User: A glutamate in a loop of the target lies within reach of two loops of a nanobody. How does this pair fit together?

The target, a nonstructural protein from unclassified Microviridae, or possibly one domain of it: MKKSIVVVKDTAARVFGTPFIVQAVAQAVRSLRDEVNSKEATSDLARHPDDFELYEIGSFDEDTGVITPAPEPIIVCRAKDLREAL

The starting nanobody: QVQLVESGGGLVQAGGSLRLSCAASGRTSSLNAMGWFRQAPGKERESVAAIELIFGFTHYADSVKGRFTISRDNSKNTVYLQMNSLKPEDTAVYYCAAGSEKLSLNEEAYDYWGQGTQVTVSS

Co-folded model of the target and the binder:
Amino acid sequence: MKKSIVVVKDTAARVFGTPFIVQAVAQAVRSLRDEVNSKEATSDLARHPDDFELYEIGSFDEDTGVITPAPEPIIVCRAKDLREAL
Amino acid sequence: QVQLVESGGGLVQAGGSLRLSCAASGRTSSLNAMGWFRQAPGKERESVAAIELIFGFTHYADSVKGRFTISRDNSKNTVYLQMNSLKPEDTAVYYCAAGSEKLSLNEEAYDYWGQGTQVTVSS
Repeated sequence: MKKSIVVVKDTAARVFGTPFIVQAVAQAVRSLRDEVNSKEATSDLARHPDDFELYEIGSFDEDTGVITPAPEPIIVCRAKDLREAL
Repeated sequence: QVQLVESGGGLVQAGGSLRLSCAASGRTSSLNAMGWFRQAPGKERESVAAIELIFGFTHYADSVKGRFTISRDNSKNTVYLQMNSLKPEDTAVYYCAAGSEKLSLNEEAYDYWGQGTQVTVSS
């Protein structure tokens, strides 16, 4: 089974954070959307969504243990675009 | 499907600290969040803290903010609750919970529950 490798970039700090393996990129997008829109959130991502971007950087095959990197990081979304109207 | 085992409870003097652990086993790959809840005698169960299992976002109840810290280990199969500056009103049975829904302080988001561990804070 192939899983996606995703990472959040902090554009203000100019660094990529910890990469994570997800079953689908849509799970990562949902998690960021939930955090950006949570009234209880205190993370830098929720407070400053303009500074954070989600990238896919490769895949992981659970059957073979093989990582296949993307040729370059592929932007998935910007956290600011996940904000929802109340 | 998922089993949760709490540990680390006990008796501690006010102002002291305890660290709770919750080990998850079974079909854990579907979990999105884990959390801690507590129930004092004669009271309703209330939220304490929760952590999101992809990126590690955390939420805290106002009553514990600044005193308690939820964290997870590298494997994401174990979560911890570091409880500092404990007060007698923190005395309760502490339950670990896990679920496949979004990060939440509402107990309805959690499908799996541990047996609980007793924390007693004496004056």

Expert: All structures and binding changes here are computed predictions, with no laboratory measurement behind them. Numbering runs sequentially along each chain, without an antibody scheme.

That glutamate is the target's Glu40, touched by the binder's His59 in CDR2 and Leu105 in CDR3. CDR2 also lies against a target helix carrying Ser31, Leu32 and Glu35, and reaches strand residues such as Phe20.

User: What does Ala33Thr do in the binder's CDR1?

Expert: Ala33 has no steady contact with the target. The modelled interaction stays about the same, so the start remains the running best. Threonine makes no lasting contact either, although the binder's His59 loses its hydrogen bond to the target's Glu35.

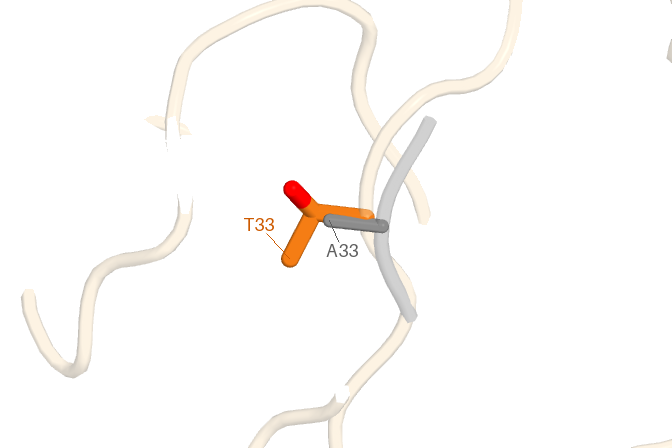
Ala33Thr has no target residue close enough to draw; close-ups show old side chains in gray, new ones in orange and target residues in blue. These views use one predicted model apiece and draw its polar contacts as dashes; the description keeps to bonds found in a majority of the models.

User: What about Glu52Gln with Leu103Lys?

Expert: Glu52 in CDR2 hydrogen-bonds to the target's Ser31, while Leu103 in CDR3 grazes Glu35. This pair weakens the modelled interaction and is dropped. No reliable pose emerges, so contacts cannot explain the loss or assign it to either mutation.

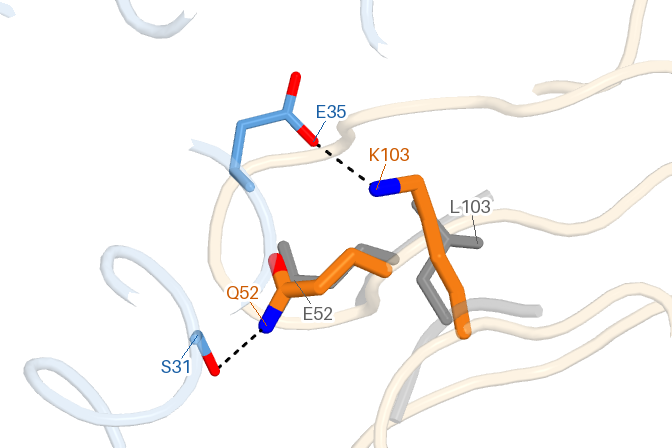
Glu52Gln and Leu103Lys are shown with the target's Ser31 and Glu35.

User: And Phe55Tyr with Leu105Asp?

Expert: Phe55 in CDR2 nestles among the target's Val6, Val8, Phe20, Ala28, Ser31, Leu32 and Leu54, and Leu105 rests on Glu40. The modelled interaction gets weaker, and the start stays. The pose is uncertain, but a hydroxyl in a greasy pocket or an acid beside Glu40 could each be costly.

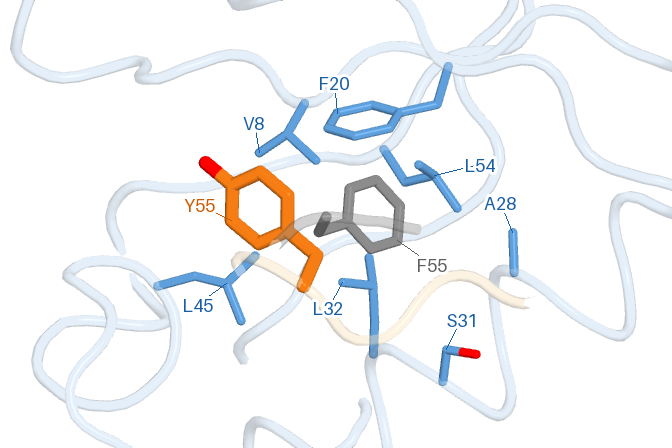
Phe55Tyr is shown with target residues including Val8, Phe20, Ala28 and Leu32.

User: How does His59Arg fare?

Expert: His59 hydrogen-bonds to the target's Glu35 and Glu40 and lies against Glu40 and Ala41. With arginine the modelled interaction gets much stronger, making this the running best.

Arg59 keeps that packing, forms salt bridges with both glutamates and hydrogen-bonds to Ser38. Its long, positively charged side chain probably suits this acidic patch well enough to outweigh the packing lost between the binder's Phe57 and the target's Leu45, and between Leu105 and Glu40.

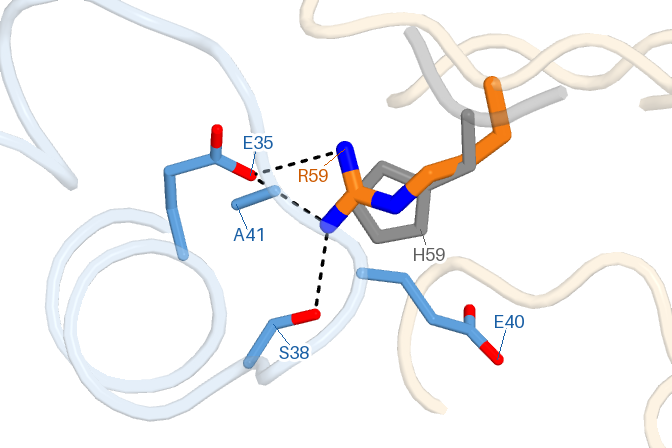
His59Arg is shown with the target's Glu35, Ser38, Glu40 and Ala41.

User: What happens with Phe57Met and Leu105Tyr?

Expert: Phe57 in CDR2 covers the target's Leu32, Glu35 and Ser43, and Leu105 now only brushes Glu40. The variant has a much weaker modelled interaction and is set aside.

Met57 retains only Glu35. Tyr105 leans on Glu40 and hydrogen-bonds to it through the backbone, and the binder's Ser104 also bonds to it, but Arg59 loses its salt bridge there. Either the missing ring or the rearrangement around Glu40 could be responsible.

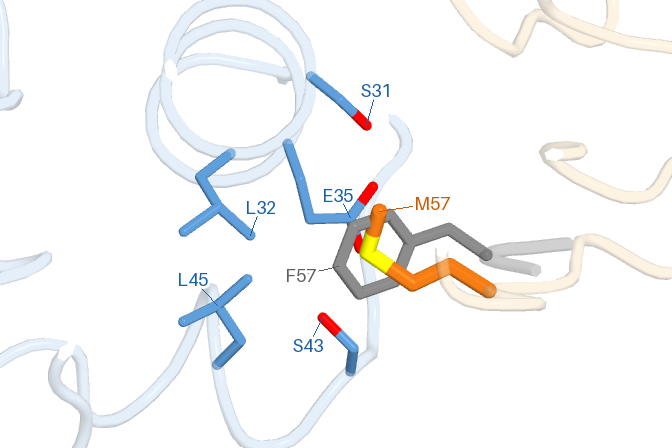
Phe57Met is shown with target residues including Leu32, Glu35 and Ser43.

User: What does Asn32Tyr change?

Expert: Asn32 in CDR1 just reaches the target's Arg30. The modelled interaction comes out weaker, so asparagine stays. Tyrosine lies against Arg30 and Ser31, and the binder's Ile54 shifts from Val22 to Ser31. Meanwhile Arg59 loses its Glu40 salt bridge, and the binder's Lys102 leaves the target's Asp34. The bulky ring may nudge the binder away from more valuable contacts.

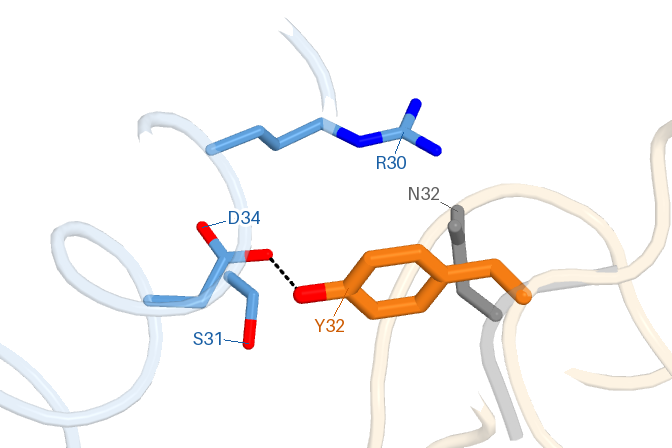
Asn32Tyr is shown with the target's Arg30, Ser31 and Asp34.

User: And Leu105Ser?

Expert: Leu105 has only a glancing contact with the target's Glu40. The modelled interaction is essentially unchanged, and the mutation is not kept. Serine hydrogen-bonds to Glu40, but such a bond may merely replace one to water.

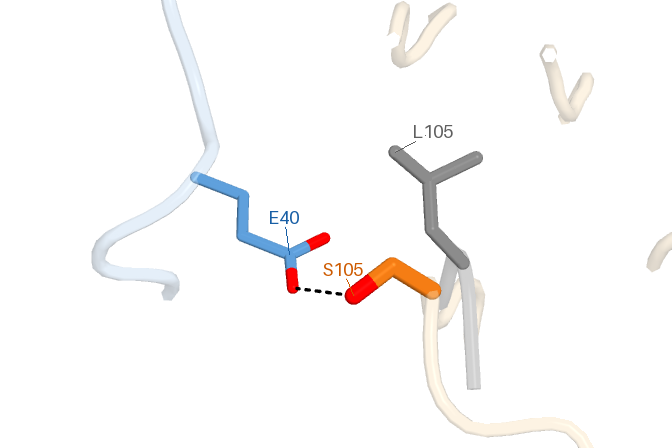
Leu105Ser is shown with the target's Glu40.

User: What about Ser29Thr?

Expert: Ser29 in CDR1 skims the target's Gln23 and Gln27. The modelled interaction holds level, so serine stays. Threonine settles against Gln23, a contact probably too peripheral to matter.

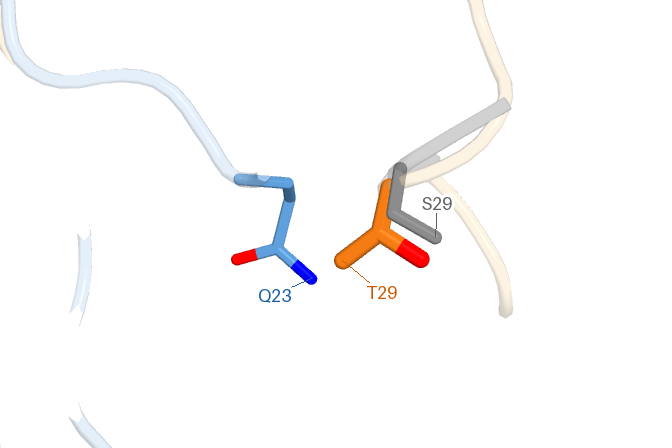
Ser29Thr is shown with the target's Gln23.

User: Suppose Asn32Tyr comes with Phe57His?

Expert: Asn32 is at the edge of the target's Arg30, and Phe57 sits on Leu32, Glu35 and Ser43. Together the mutations make the modelled interaction much weaker, and neither is kept. There is no dependable pose. Since Asn32Tyr alone costs less, the smaller, more polar ring at 57 probably adds to the loss.

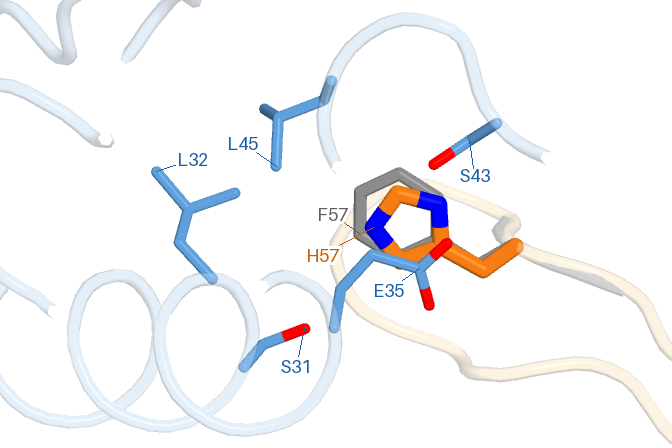
Phe57His, with the variant laid onto the earlier design's pose, is shown with target residues including Leu32, Glu35 and Leu45.

User: How about Glu101Asp?

Expert: Glu101 in CDR3 hardly meets the target's Arg30. No real change appears in the modelled interaction, and the running best stands. Aspartate keeps both the charge and the faint contact, so little seems to depend on length here.

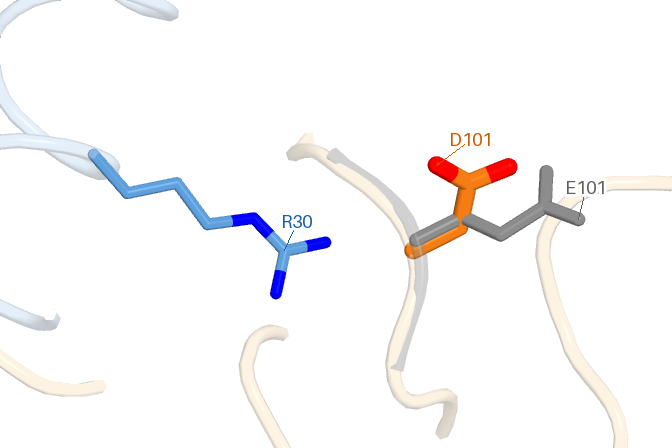
Glu101Asp is shown with the target's Arg30.

User: What does Phe55Leu do?

Expert: In the running best, Phe55 touches the target's Val8, Phe20, Ala28, Ser31, Leu32 and Leu54. The modelled interaction gets stronger, and Leu55 is carried forward alongside Arg59.

Leucine keeps Phe20, Ala28, Ser31 and Leu32 but reaches less deeply. Around it, the binder's Ile54 trades Val22 for Ser31, Phe57 trades Ser43 for Leu45, and Ser104 gains a hydrogen bond to Glu40. A smaller hydrophobic side chain may let the whole binder seat more comfortably.

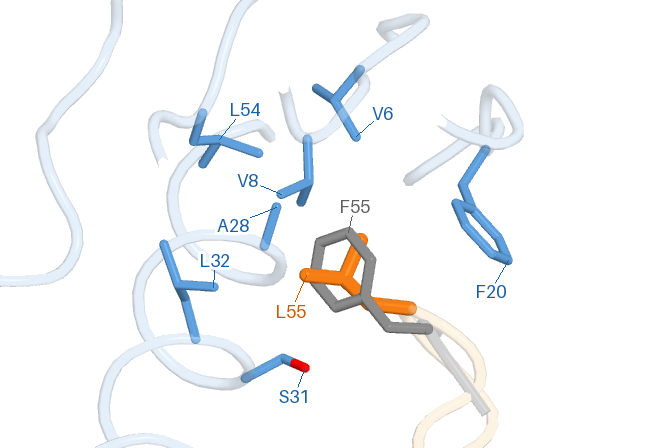
Phe55Leu is shown with target residues including Val8, Phe20, Ala28, Ser31 and Leu32.

User: And Leu105Lys with Asn106Lys?

Expert: Leu105 now makes a backbone hydrogen bond to the target's Glu40, which its CDR3 neighbor Asn106 only grazes. The two lysines strengthen the modelled interaction, and both join the running best.

Lys105 keeps the backbone bond and adds packing against Glu40, while Lys106 remains at the fringe. Neither forms a salt bridge, so general attraction to the acidic patch is a plausible reason. Their separate contributions are unknown.

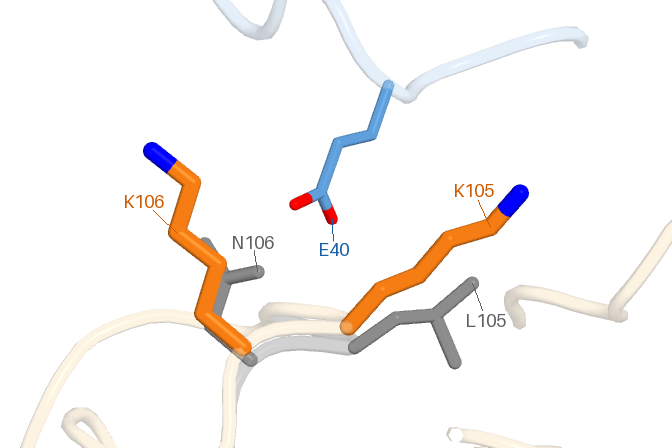
Leu105Lys and Asn106Lys are shown with the target's Glu40.

User: What about Leu55Phe with Phe57Asp?

Expert: Leu55 at this point contacts the target's Phe20, Ala28 and Ser31, and Phe57 contacts Leu32, Glu35 and Leu45. The modelled interaction becomes much weaker, so both stay as they are. No trustworthy pose results. Restoring Phe55 undoes an earlier gain, and aspartate would put a negative charge beside Glu35 and two leucines, so both mutations may contribute.

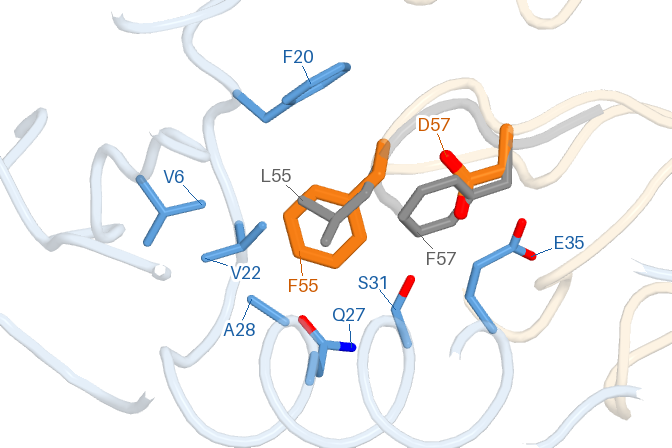
Leu55Phe and Phe57Asp, with the variant laid onto the earlier design's pose, are shown with target residues including Phe20, Ala28, Ser31 and Glu35.

User: How do Ile54Val and Ser104Tyr fare?

Expert: The binder's Ile54, in CDR2, rests on the target's Gln27 and Ser31, and Ser104 in CDR3 hydrogen-bonds to Glu40. A weaker modelled interaction follows, and the pair is discarded. Valine keeps both contacts, whereas tyrosine scarcely reaches Glu40. The lost hydrogen bond may matter, though the shorter valine could also play a part.

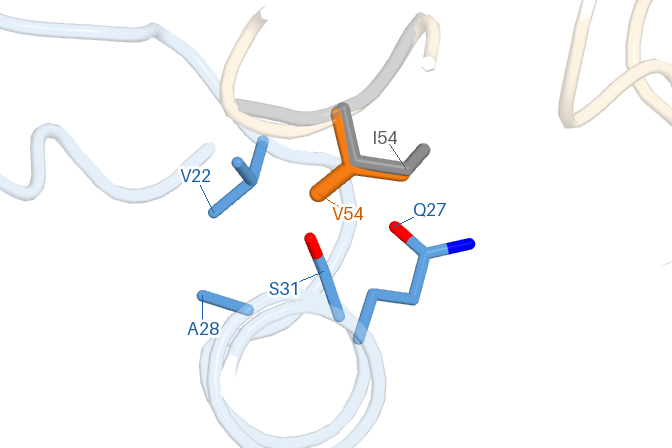
Ile54Val is shown with the target's Val22, Gln27, Ala28 and Ser31.

User: And Leu55Ile?

Expert: Leu55 sits against the target's Phe20, Ala28 and Ser31. The modelled interaction gets weaker, so leucine stays. Isoleucine keeps Phe20 and Ser31 but touches Leu32 in place of Ala28. The two side chains are the same size, so branching nearer the backbone probably fits this pocket less well.

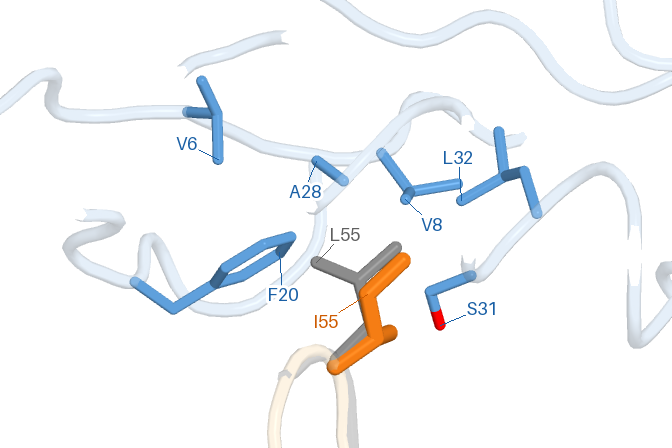
Leu55Ile is shown with target residues including Phe20, Ala28, Ser31 and Leu32.

User: What happens with Glu52Asp and Arg59Met?

Expert: Glu52 hydrogen-bonds to the target's Ser31. Arg59 bridges Glu35 and Glu40, bonds to Ser38 and lies against Glu40 and Ala41. The modelled interaction is much weaker, and the variant is dropped.

Asp52 preserves the Ser31 bond and the binder's Leu55 picks up Leu32, but Met59 retains only packing on Glu40. Losing the salt bridges is the likeliest cause, although the pair cannot be separated.

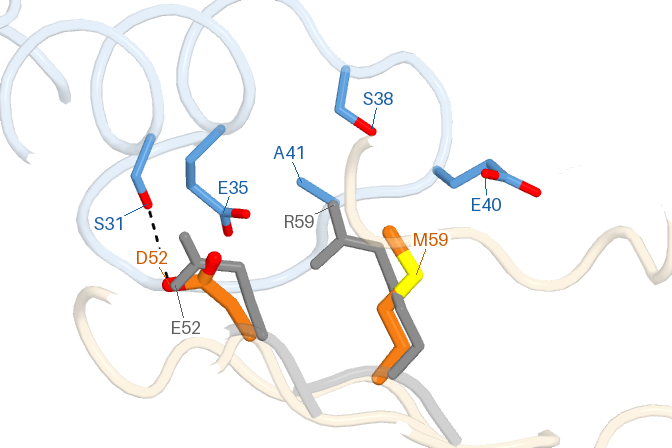
Arg59Met and Glu52Asp are shown with the target's Ser31, Glu35, Ser38, Glu40 and Ala41.

User: What about Ile54Tyr?

Expert: The binder's Ile54 lies against the target's Gln27 and Ser31. Tyrosine weakens the modelled interaction and is not kept. It leaves Ser31, touches Val22 and Gln27, and hydrogen-bonds to Gln27. The binder's Leu55 also gains Leu32, and Ser100 gains a backbone hydrogen bond to Arg30. These mostly added contacts do not explain the loss.

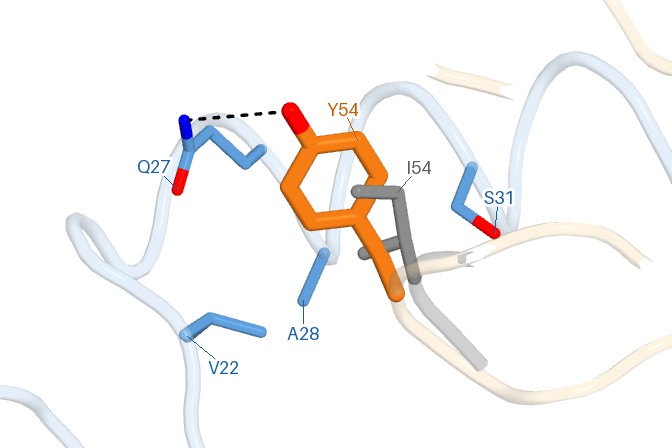
Ile54Tyr is shown with the target's Val22, Gln27, Ala28 and Ser31.

User: Which design is best overall, and what does this target want?

Expert: The best carries Phe55Leu, His59Arg, Leu105Lys and Asn106Lys. Its pose is confidently predicted, and its modelled interaction is much stronger than the start's.

Its sequence: QVQLVESGGGLVQAGGSLRLSCAASGRTSSLNAMGWFRQAPGKERESVAAIELILGFTRYADSVKGRFTISRDNSKNTVYLQMNSLKPEDTAVYYCAAGSEKLSKKEEAYDYWGQGTQVTVSS

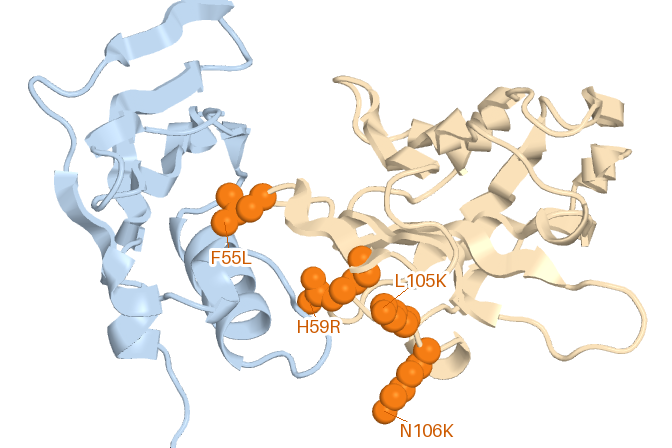
The whole final complex shows the target in pale blue, the binder in pale orange and the side chains that differ from the start as orange spheres.

The predictions favor positive charge facing the target's acidic patch: above all arginine at binder position 59, spanning Glu35 and Glu40, supported by the lysine pair at 105 and 106. Against Phe20, Ala28 and Ser31, they prefer leucine at 55 to phenylalanine or isoleucine.

They also support keeping Ile54 against Gln27 and Ser31, and Lys102 contacts Asp34 but is never varied. Phe57 over Leu32 and Leu45, Glu52 bonded to Ser31 and Ser104 bonded to Glu40 look worth retaining, though these are changed only in paired mutations.

The predictions argue against tyrosine at 32 or 54 and, less certainly, against losing the charge at 59 or placing new acids near Glu35 and Glu40. Small changes at 29, 33 and 101 offer no expected gain.